Recognition of dihydroneopterin aldolase by a nanobody

A glutamate on a helix of dihydroneopterin aldolase from Alphaproteobacteria marked the site studied here, lying between a tyrosine and an arginine of the starting nanobody. All structures and binding effects were computed rather than measured.

Target sequence: MIKKEKYIVLVKNLILKASVGIYPKEKIRKQKVRFNISITANDNIKTKNDISEFVSYEDVIKNVKNTINRGHTPLIENLAQNIAEKCLINKRILKIEIMIEKLETFKETESVGIKIIRMNKK

Starting nanobody: EVQLVESGGGVVQPGGSLRLSCAASGFTFSSSVMAWYRQAAGIERELIASITDDGEPNYVDSVKGRFTISRDNSENTMYLQMNSLRAEDTGLYYCARLIPDLVPRRYWGQGTLVTVSS

The predicted pose of the binder on its target:
């Protein structure tokens, strides 16, 4: 019996400066934003020499950077949704979990943010 | 009390158009960030578009270029013009009032159903 294996690609504590938020000061200045991304994927080795079908953390980081470089995003949930949609084009991905945190919003806490979970439809 | 009432949903063929409306009351609409979410069967409710109090729209990539969010502050109404509809656009569409970056203070309407069937 051939067993299909799953693997998890992690990007932990990626800190970038991004133009996000609806507060007036956020619209004129980039701030530190922290990304945590966990991708559950199928390991389909039938096409073992086709590296373009594998999920790589380098591609995930590039996707994040490209998304934040498009200009100001008022809602970090919109940023998370766009990152998820881009990643889920790859049908080897079963699930993506994305946490996005603003690190500079309140001095009483390390961060505030959101976490979304998205899955590919069968 | 905050009330949000969505309307304009229906059944449409792929490539078709619909215009959704969200009538708002019980808060100062003109100073609120408003958004549209959609929920397909078996999926969590997803943000698709937002609009700031001064009218700046923002879209997720899956709808950008096909959907247009707008607001009429004199009528306390937000709209979503949906063009070039696809089967994956099928779902329950909710309007939402967003409190600045405070997720627990998101208020929802009852939703309006959009079905895109071939």
């Amino acid at each position: 019996m051939i067993k299909k294996e799953k693997y998890i690609v992690l990007v932990k504590n990626l800190i970038l400066k991004a133009s996000v938020g609806i507060y007036p000061k956020e619209k004129i200045r980039k701030q530190k934003v922290r990304f945590n991304i966990s991708i559950t994927a199928n390991d389909n080795i039938k096409t073992k020499n086709d590296i373009s079908e594998f999920v790589s953390y380098e591609d995930v980081i590039k996707n994040v950077k490209n998304t934040i470089n498009r200009g100001h995003t008022p809602l970090i949930e919109n940023l998370a949704q766009n990152i998820a949609e881009k990643c889920l084009i790859n049908k080897r991905i079963l699930k993506i979990e994305i946490m996005i945190e603003k690190l500079e919003t309140f001095k009483e806490t390390e961060s505030v943010g959101i976490k979304i979970i998205r899955m590919n439809k069968k | 009390e905050v009330q949000l009432v969505e309307s304009g949903g229906g059944v449409v063929q792929p490539g078709g158009s619909l215009r959704l409306s969200c009538a708002a009351s019980g808060f100062t609409f003109s100073s609120s960030v408003m958004a549209w979410y959609r929920q397909a069967a078996g999926i969590e409710r997803e943000l698709i578009a937002s609009i700031t109090d001064d009218g700046e729209p923002n879209y997720v990539d899956s709808v950008k270029g096909r959907f247009t969010i707008s607001r009429d502050n004199s009528e306390n109404t937000m709209y979503l013009q949906m063009n070039s509809l696809r089967a994956e656009d099928t779902g329950l569409y909710y309007c939402a009032r967003l409190i600045p970056d405070l997720v627990p203070r998101r208020y929802w309407g009852q939703g309006t159903l959009v079905t895109v069937s071939s």

Residues were numbered sequentially along each chain, without an antibody scheme. The glutamate, target E77, formed a hydrogen bond with binder Y37 and a salt bridge with binder R106. Much of the remaining contact came from the nanobody's framework, while CDR2 met target P74 and N78, and CDR3 reached target I22, Y23 and L75. Each mutant was made from the best nanobody so far, called the parent sequence.

When introduced into the nanobody, V33→W in CDR1 impaired predicted binding. The valine had only grazed target I22, and the mutant could not be placed reliably on the target. A bulky indole ring may have needed more room than the position offered.

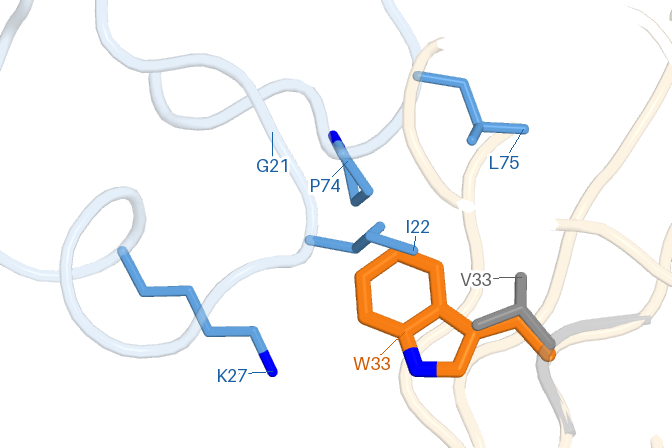
V33→W overlaid on the parent's pose near target I22, P74 and L75, with the old side chain gray, the new one orange and target residues blue. Dashes in these pictures mark polar contacts in a single prediction; the discussion ignores those that don't recur across predictions.

The mutant with S50→I, N58→G, P100→L and D101→Y was set against the parent sequence, and its computed binding was far inferior. In CDR2, S50 had brushed target L75, and N58 had hydrogen-bonded to target N78. In CDR3, P100 had rested against target I22 and Y23, and D101 had paired with target K102, though close to the like charge of target E26. No dependable pose emerged. Losing the rigid proline or the polar bonds could have mattered.

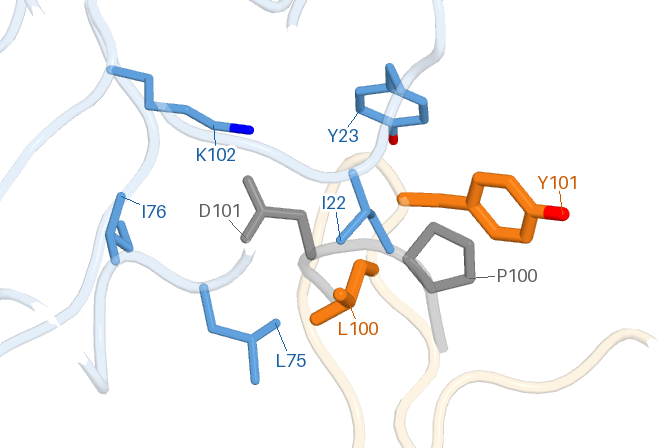
P100→L and D101→Y overlaid on the parent's pose near target I22, Y23 and K102.

The mutant carrying V33→I and N58→Y was a weaker predicted binder than the parent sequence. Binder N58 had fitted against target P74 while bonding to target N78, an arrangement that a long aromatic side chain might not reproduce. The new pose was uncertain, and the isoleucine could also have contributed.

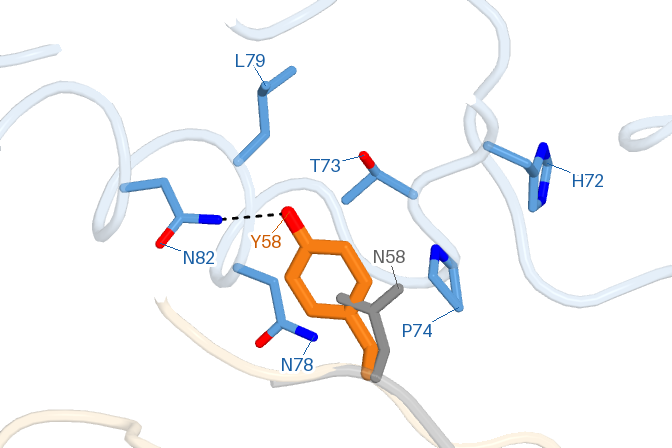
N58→Y beside target H72, P74 and N78.

With V33→A, T52→S, N58→Y and V103→D included, the nanobody was expected to underperform the parent sequence. Binder T52 and V103 had made no lasting contact, so suspicion fell on the shortened side chain at 33 and the tyrosine at 58, though no reliable structure could confirm either.

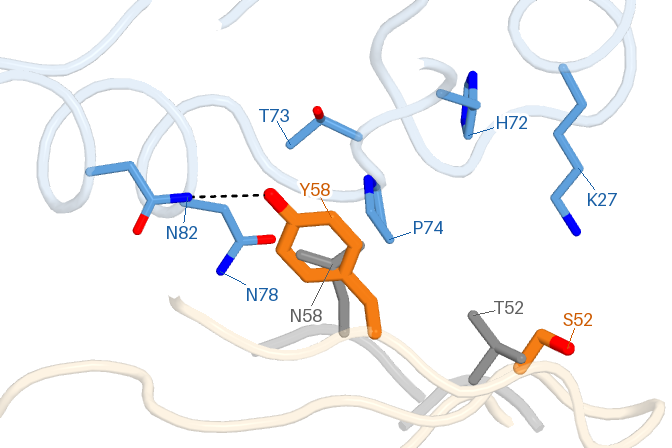
N58→Y and T52→S near target K27, P74 and N78.

The nanobody with D54→E and N58→Y, both in CDR2, was predicted to bind far less avidly than the parent sequence. The first change kept the charge of a residue without a steady partner, whereas the second removed the amide that bonded to target N78. The tyrosine seemed the likelier cause, but with the pose unresolved, the size of the loss went unexplained.

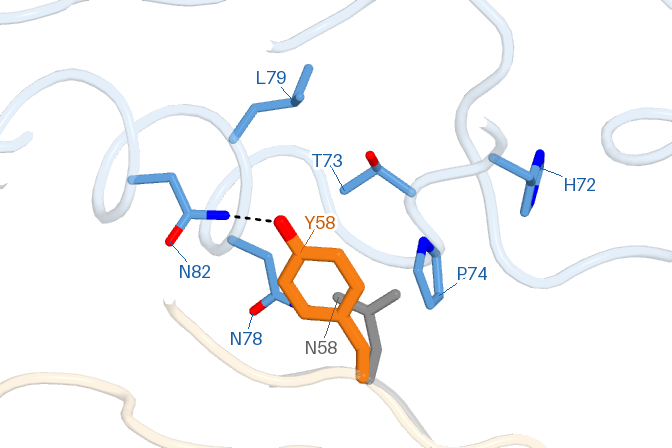
N58→Y among target P74, N78 and N82.

Another mutant combined V33→I, N58→Y, V103→D and R105→P, and these changes greatly hurt modelled binding. The first pair had been less damaging without the CDR3 changes, although neither V103 nor R105 had steadily touched the target. No trustworthy complex was obtained. A more negative charge or the backbone restraint of proline may have disturbed the loop.

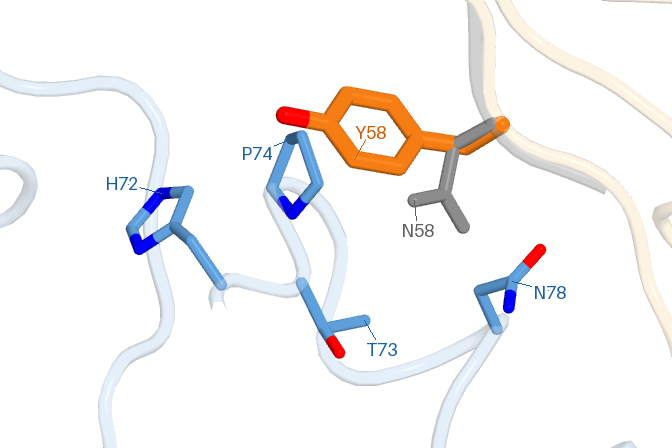
N58→Y overlaid on the parent's pose beside target H72, P74 and N78.

Introduced together, P57→I, N58→Y, I99→L and V103→D impaired predicted binding. Of the binder residues replaced, only N58 had consistently engaged the target. The mutant's placement was doubtful, but the result again fitted a poor tolerance for tyrosine beside target P74 and N78.

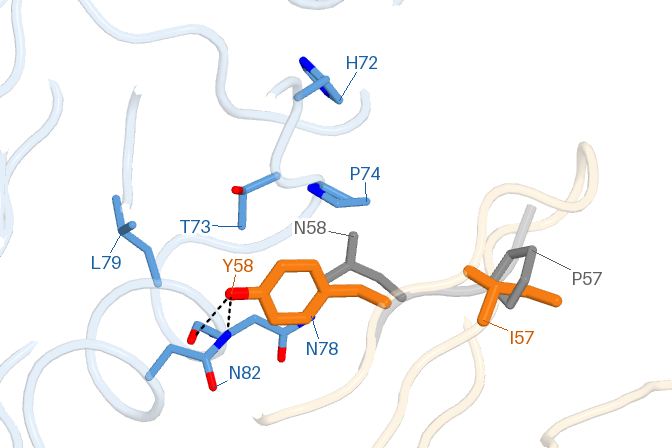
N58→Y and P57→I near target T73, P74 and N78.

When the mutant with P57→T and V103→P was compared with the parent sequence, its computed binding proved inferior. Neither position had held a steady contact and no clear pose was found, so the contacts offered no explanation. Removing a proline from CDR2 and adding one to CDR3 might have reshaped either loop.

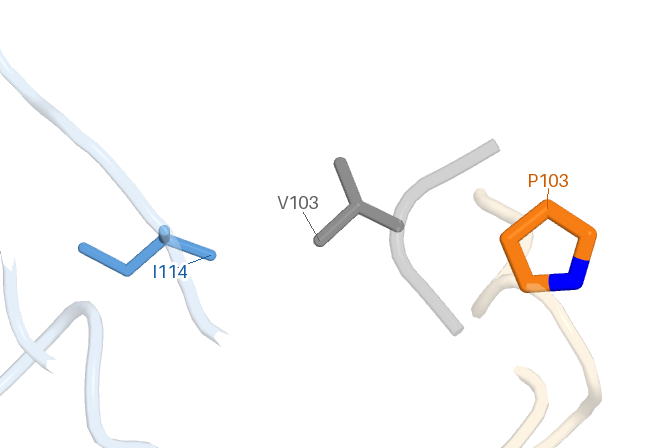
V103→P overlaid on the parent's pose near target I114.

The mutant carrying N58→Q and V103→M was a stronger predicted binder than the parent sequence. Glutamine kept an amide on a longer arm and lay against target N78, without the asparagine's hydrogen bond or its contact with target P74. Binder M103 found no steady partner, and binder P100 lost its packing against target Y23. These contacts did not account for the gain. Both changes were carried forward.

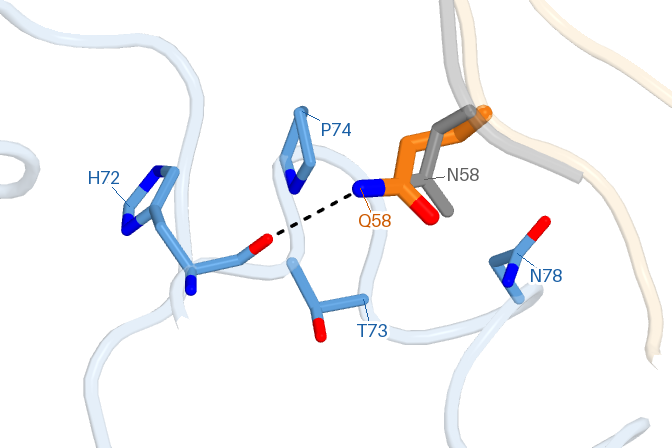
N58→Q beside target H72, P74 and N78.

With D101→V and R106→Y in CDR3, the nanobody was expected to fall short of the new parent sequence. Binder D101 no longer had a stable contact in that parent, and valine merely skimmed target Y23. At 106, a salt bridge to target E77 became a hydrogen bond from tyrosine. A neutral hydroxyl probably complemented the carboxylate less well than arginine had, though this change was not tested alone.

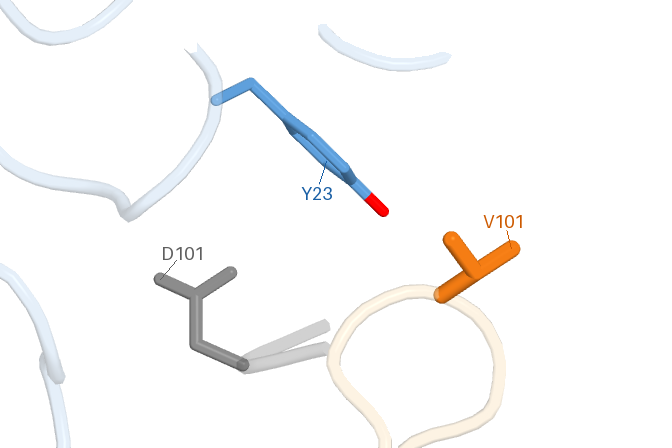
D101→V near target Y23, with the parent overlaid on the mutant's pose.

The nanobody with T52→Y and P100→M was predicted to bind much less avidly than the parent sequence. Binder T52 had by now settled against target P74, and binder P100 against target I22. The mutant had no convincing pose. Tyrosine may have crowded the first contact, or flexible methionine may have loosened the second.

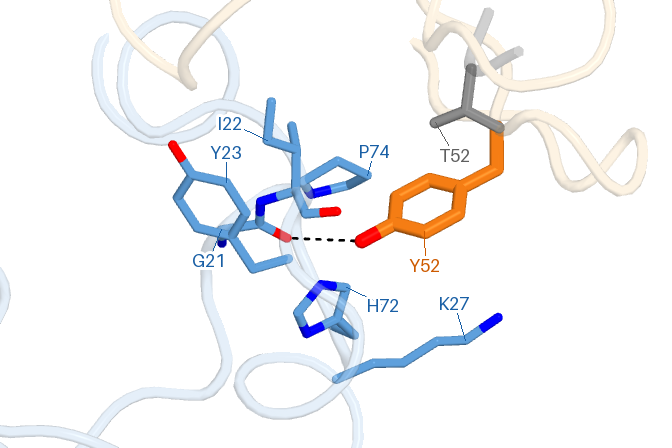
T52→Y near target I22, K27 and P74.

The next changes were D53→S, E56→D, Q58→Y and I99→N, which severely hurt modelled binding. Only Q58 among these binder residues had maintained a contact, with target N78. The complex was poorly defined, leaving tyrosine at 58 a recurring suspect and indirect effects of the other changes possible.

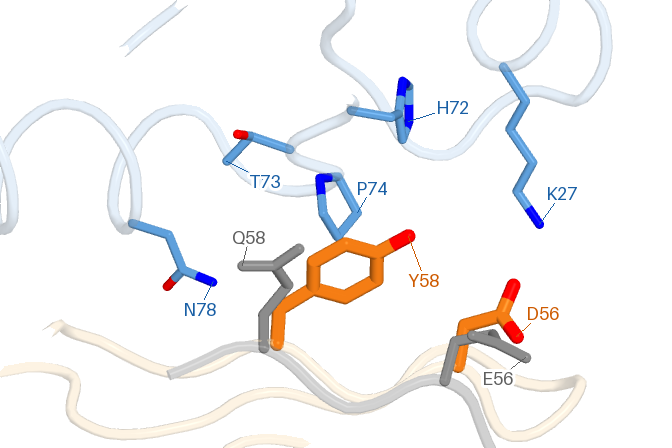
Q58→Y and E56→D near target K27, P74 and N78.

Introduced alone, T52→L in CDR2 improved predicted binding. Leucine packed against target P74 as threonine had, while binder L98 lost its packing with target L75. A larger, wholly nonpolar side chain plausibly covered the proline ring better than one bearing a hydroxyl. The change entered the parent sequence.

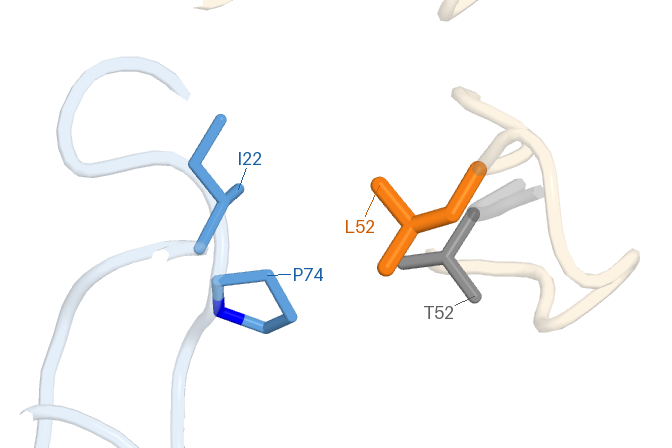
T52→L beside target I22 and P74.

The mutant with L52→S, P57→T, Q58→Y and R105→Y was set against this parent sequence, and its computed binding was far inferior. Binder L52 and Q58 had both leaned on target P74, whereas the other two had no regular partners. No pose could be trusted, but shrinking one neighbour of that proline and enlarging the other may have spoiled the fit.

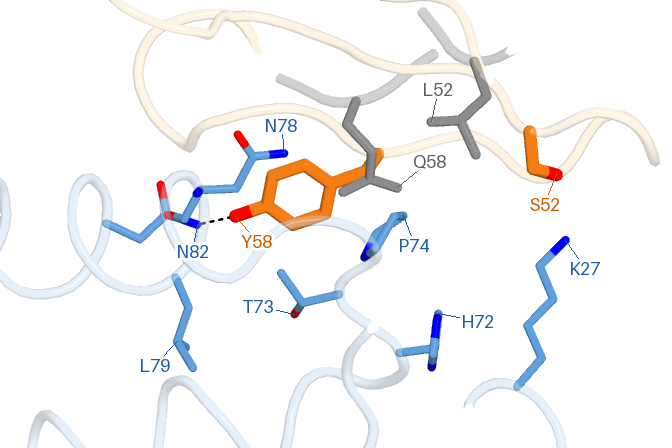
Q58→Y and L52→S near target K27, P74 and N78.

The mutant carrying F29→I, E56→T, Q58→G and R105→H was a stronger predicted binder than the parent sequence. Glycine gave up the contact with target P74 and only brushed target N78, and the other changed positions made no steady contact before or after. Elsewhere, binder D54 gained a salt bridge to target K27, and binder D61 a hydrogen bond to target N82. Glycine may have let CDR2 settle differently, although no single change could be credited, and it had also appeared in an earlier unfavorable combination. All four changes were kept.

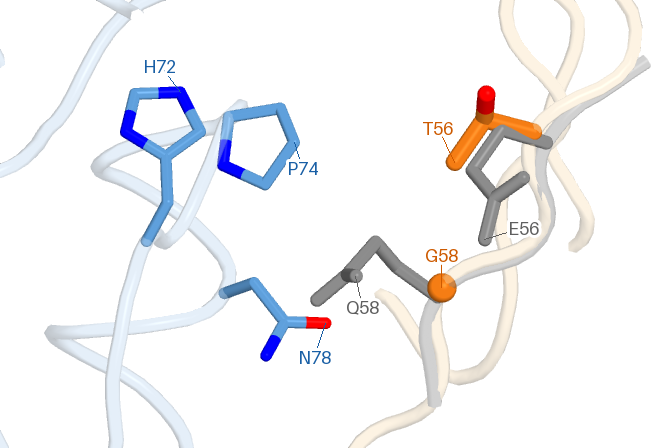
Q58→G and E56→T near target H72, P74 and N78.

With M103→V in CDR3, the nanobody was expected to track the parent sequence closely. The methionine had come to rest against target I114, which the shorter valine scarcely reached. That hydrophobic contact apparently contributed little, and the parent sequence retained methionine.

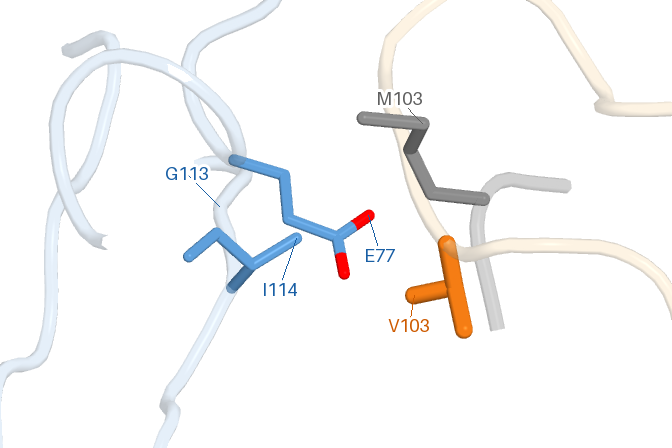
M103→V near target E77, G113 and I114.

The nanobody with S50→Q, L52→F, G58→L and Y59→Q was predicted to bind far less avidly than the parent sequence. Binder S50, L52 and G58 had faced target L75, P74 and N78, respectively, and all became larger. Binder Y59 had bonded to target N78 through the backbone, which a new side chain need not prevent. Crowding in CDR2 was a reasonable inference, though no reliable pose showed it.

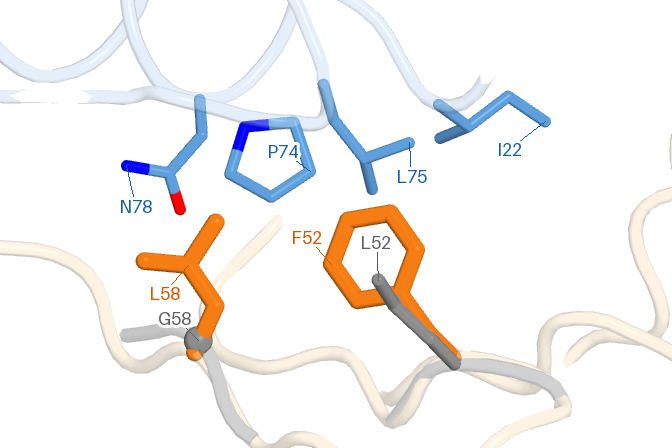
L52→F and G58→L overlaid on the parent's pose near target P74, L75 and N78.

A further mutant paired S50→P with D54→S, and this greatly hurt modelled binding. Serine removed the charge that had paired with target K27, while proline may have distorted the binder's backbone next to target L75. The pose was uncertain, and the two effects could not be separated.

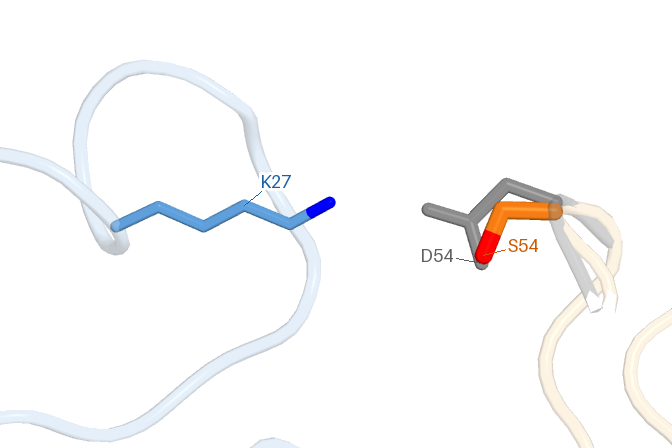
D54→S overlaid on the parent's pose near target K27.

When introduced together, L52→S and P57→I impaired predicted binding. Where leucine had packed against target P74, serine only grazed it and target I22. Binder I57 touched that proline lightly and binder T56 moved against it, but these contacts seemingly did not make up for the leucine.

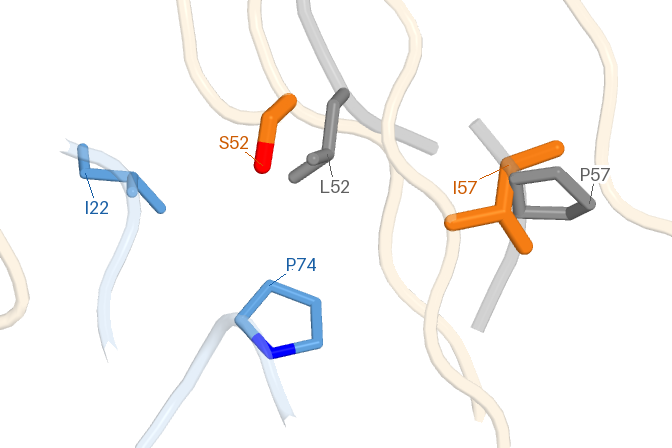
L52→S and P57→I near target I22 and P74.

The best design overall therefore carried F29→I, T52→L, E56→T, N58→G, V103→M and R105→H. It was predicted to bind far better than the starting nanobody, with moderate confidence in the modelled interface.

Final nanobody: EVQLVESGGGVVQPGGSLRLSCAASGFTISSSVMAWYRQAAGIERELIASILDDGTPGYVDSVKGRFTISRDNSENTMYLQMNSLRAEDTGLYYCARLIPDLMPHRYWGQGTLVTVSS

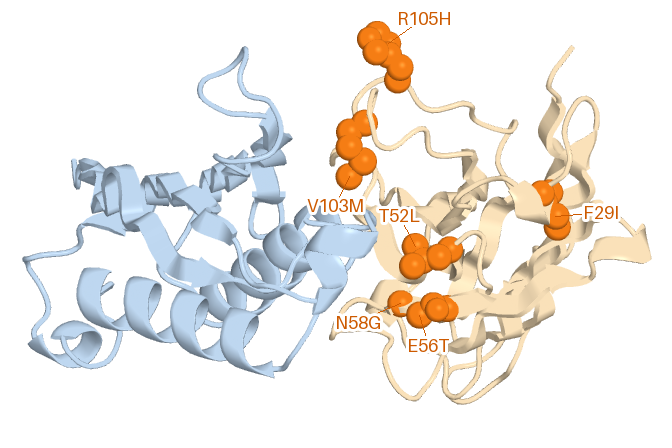
The whole final complex, with the target pale blue, the nanobody pale orange and side chains that differ from the start as orange spheres.

Taken together, the predictions favored a binder that met the target's helical face with polar and charged groups. Binder Y37 and R106 held target E77, the backbone bond of binder Y59 engaged target N78, binder D61 met target R70 and N82, and binder S62 bonded to target E85. Binder L47 and V60 added packing, and binder E46 paired with target R118 on a strand. The framework residues were never varied, so their roles rested on the modelled contacts alone.

In the loops, the clearest preference was for a medium-sized aliphatic side chain, leucine, at binder position 52 against target P74. The favored design also had glycine at 58, an acid at 54 facing target K27, valine at 33 against target L75 and proline at 100 against target I22, while 103 accepted methionine or valine. The predictions disfavored tryptophan at 33. On the evidence of combined changes only, they also argued against tyrosine or leucine at 58, serine or an aromatic ring at 52, and replacing binder S50, D54, P57, P100 or R106.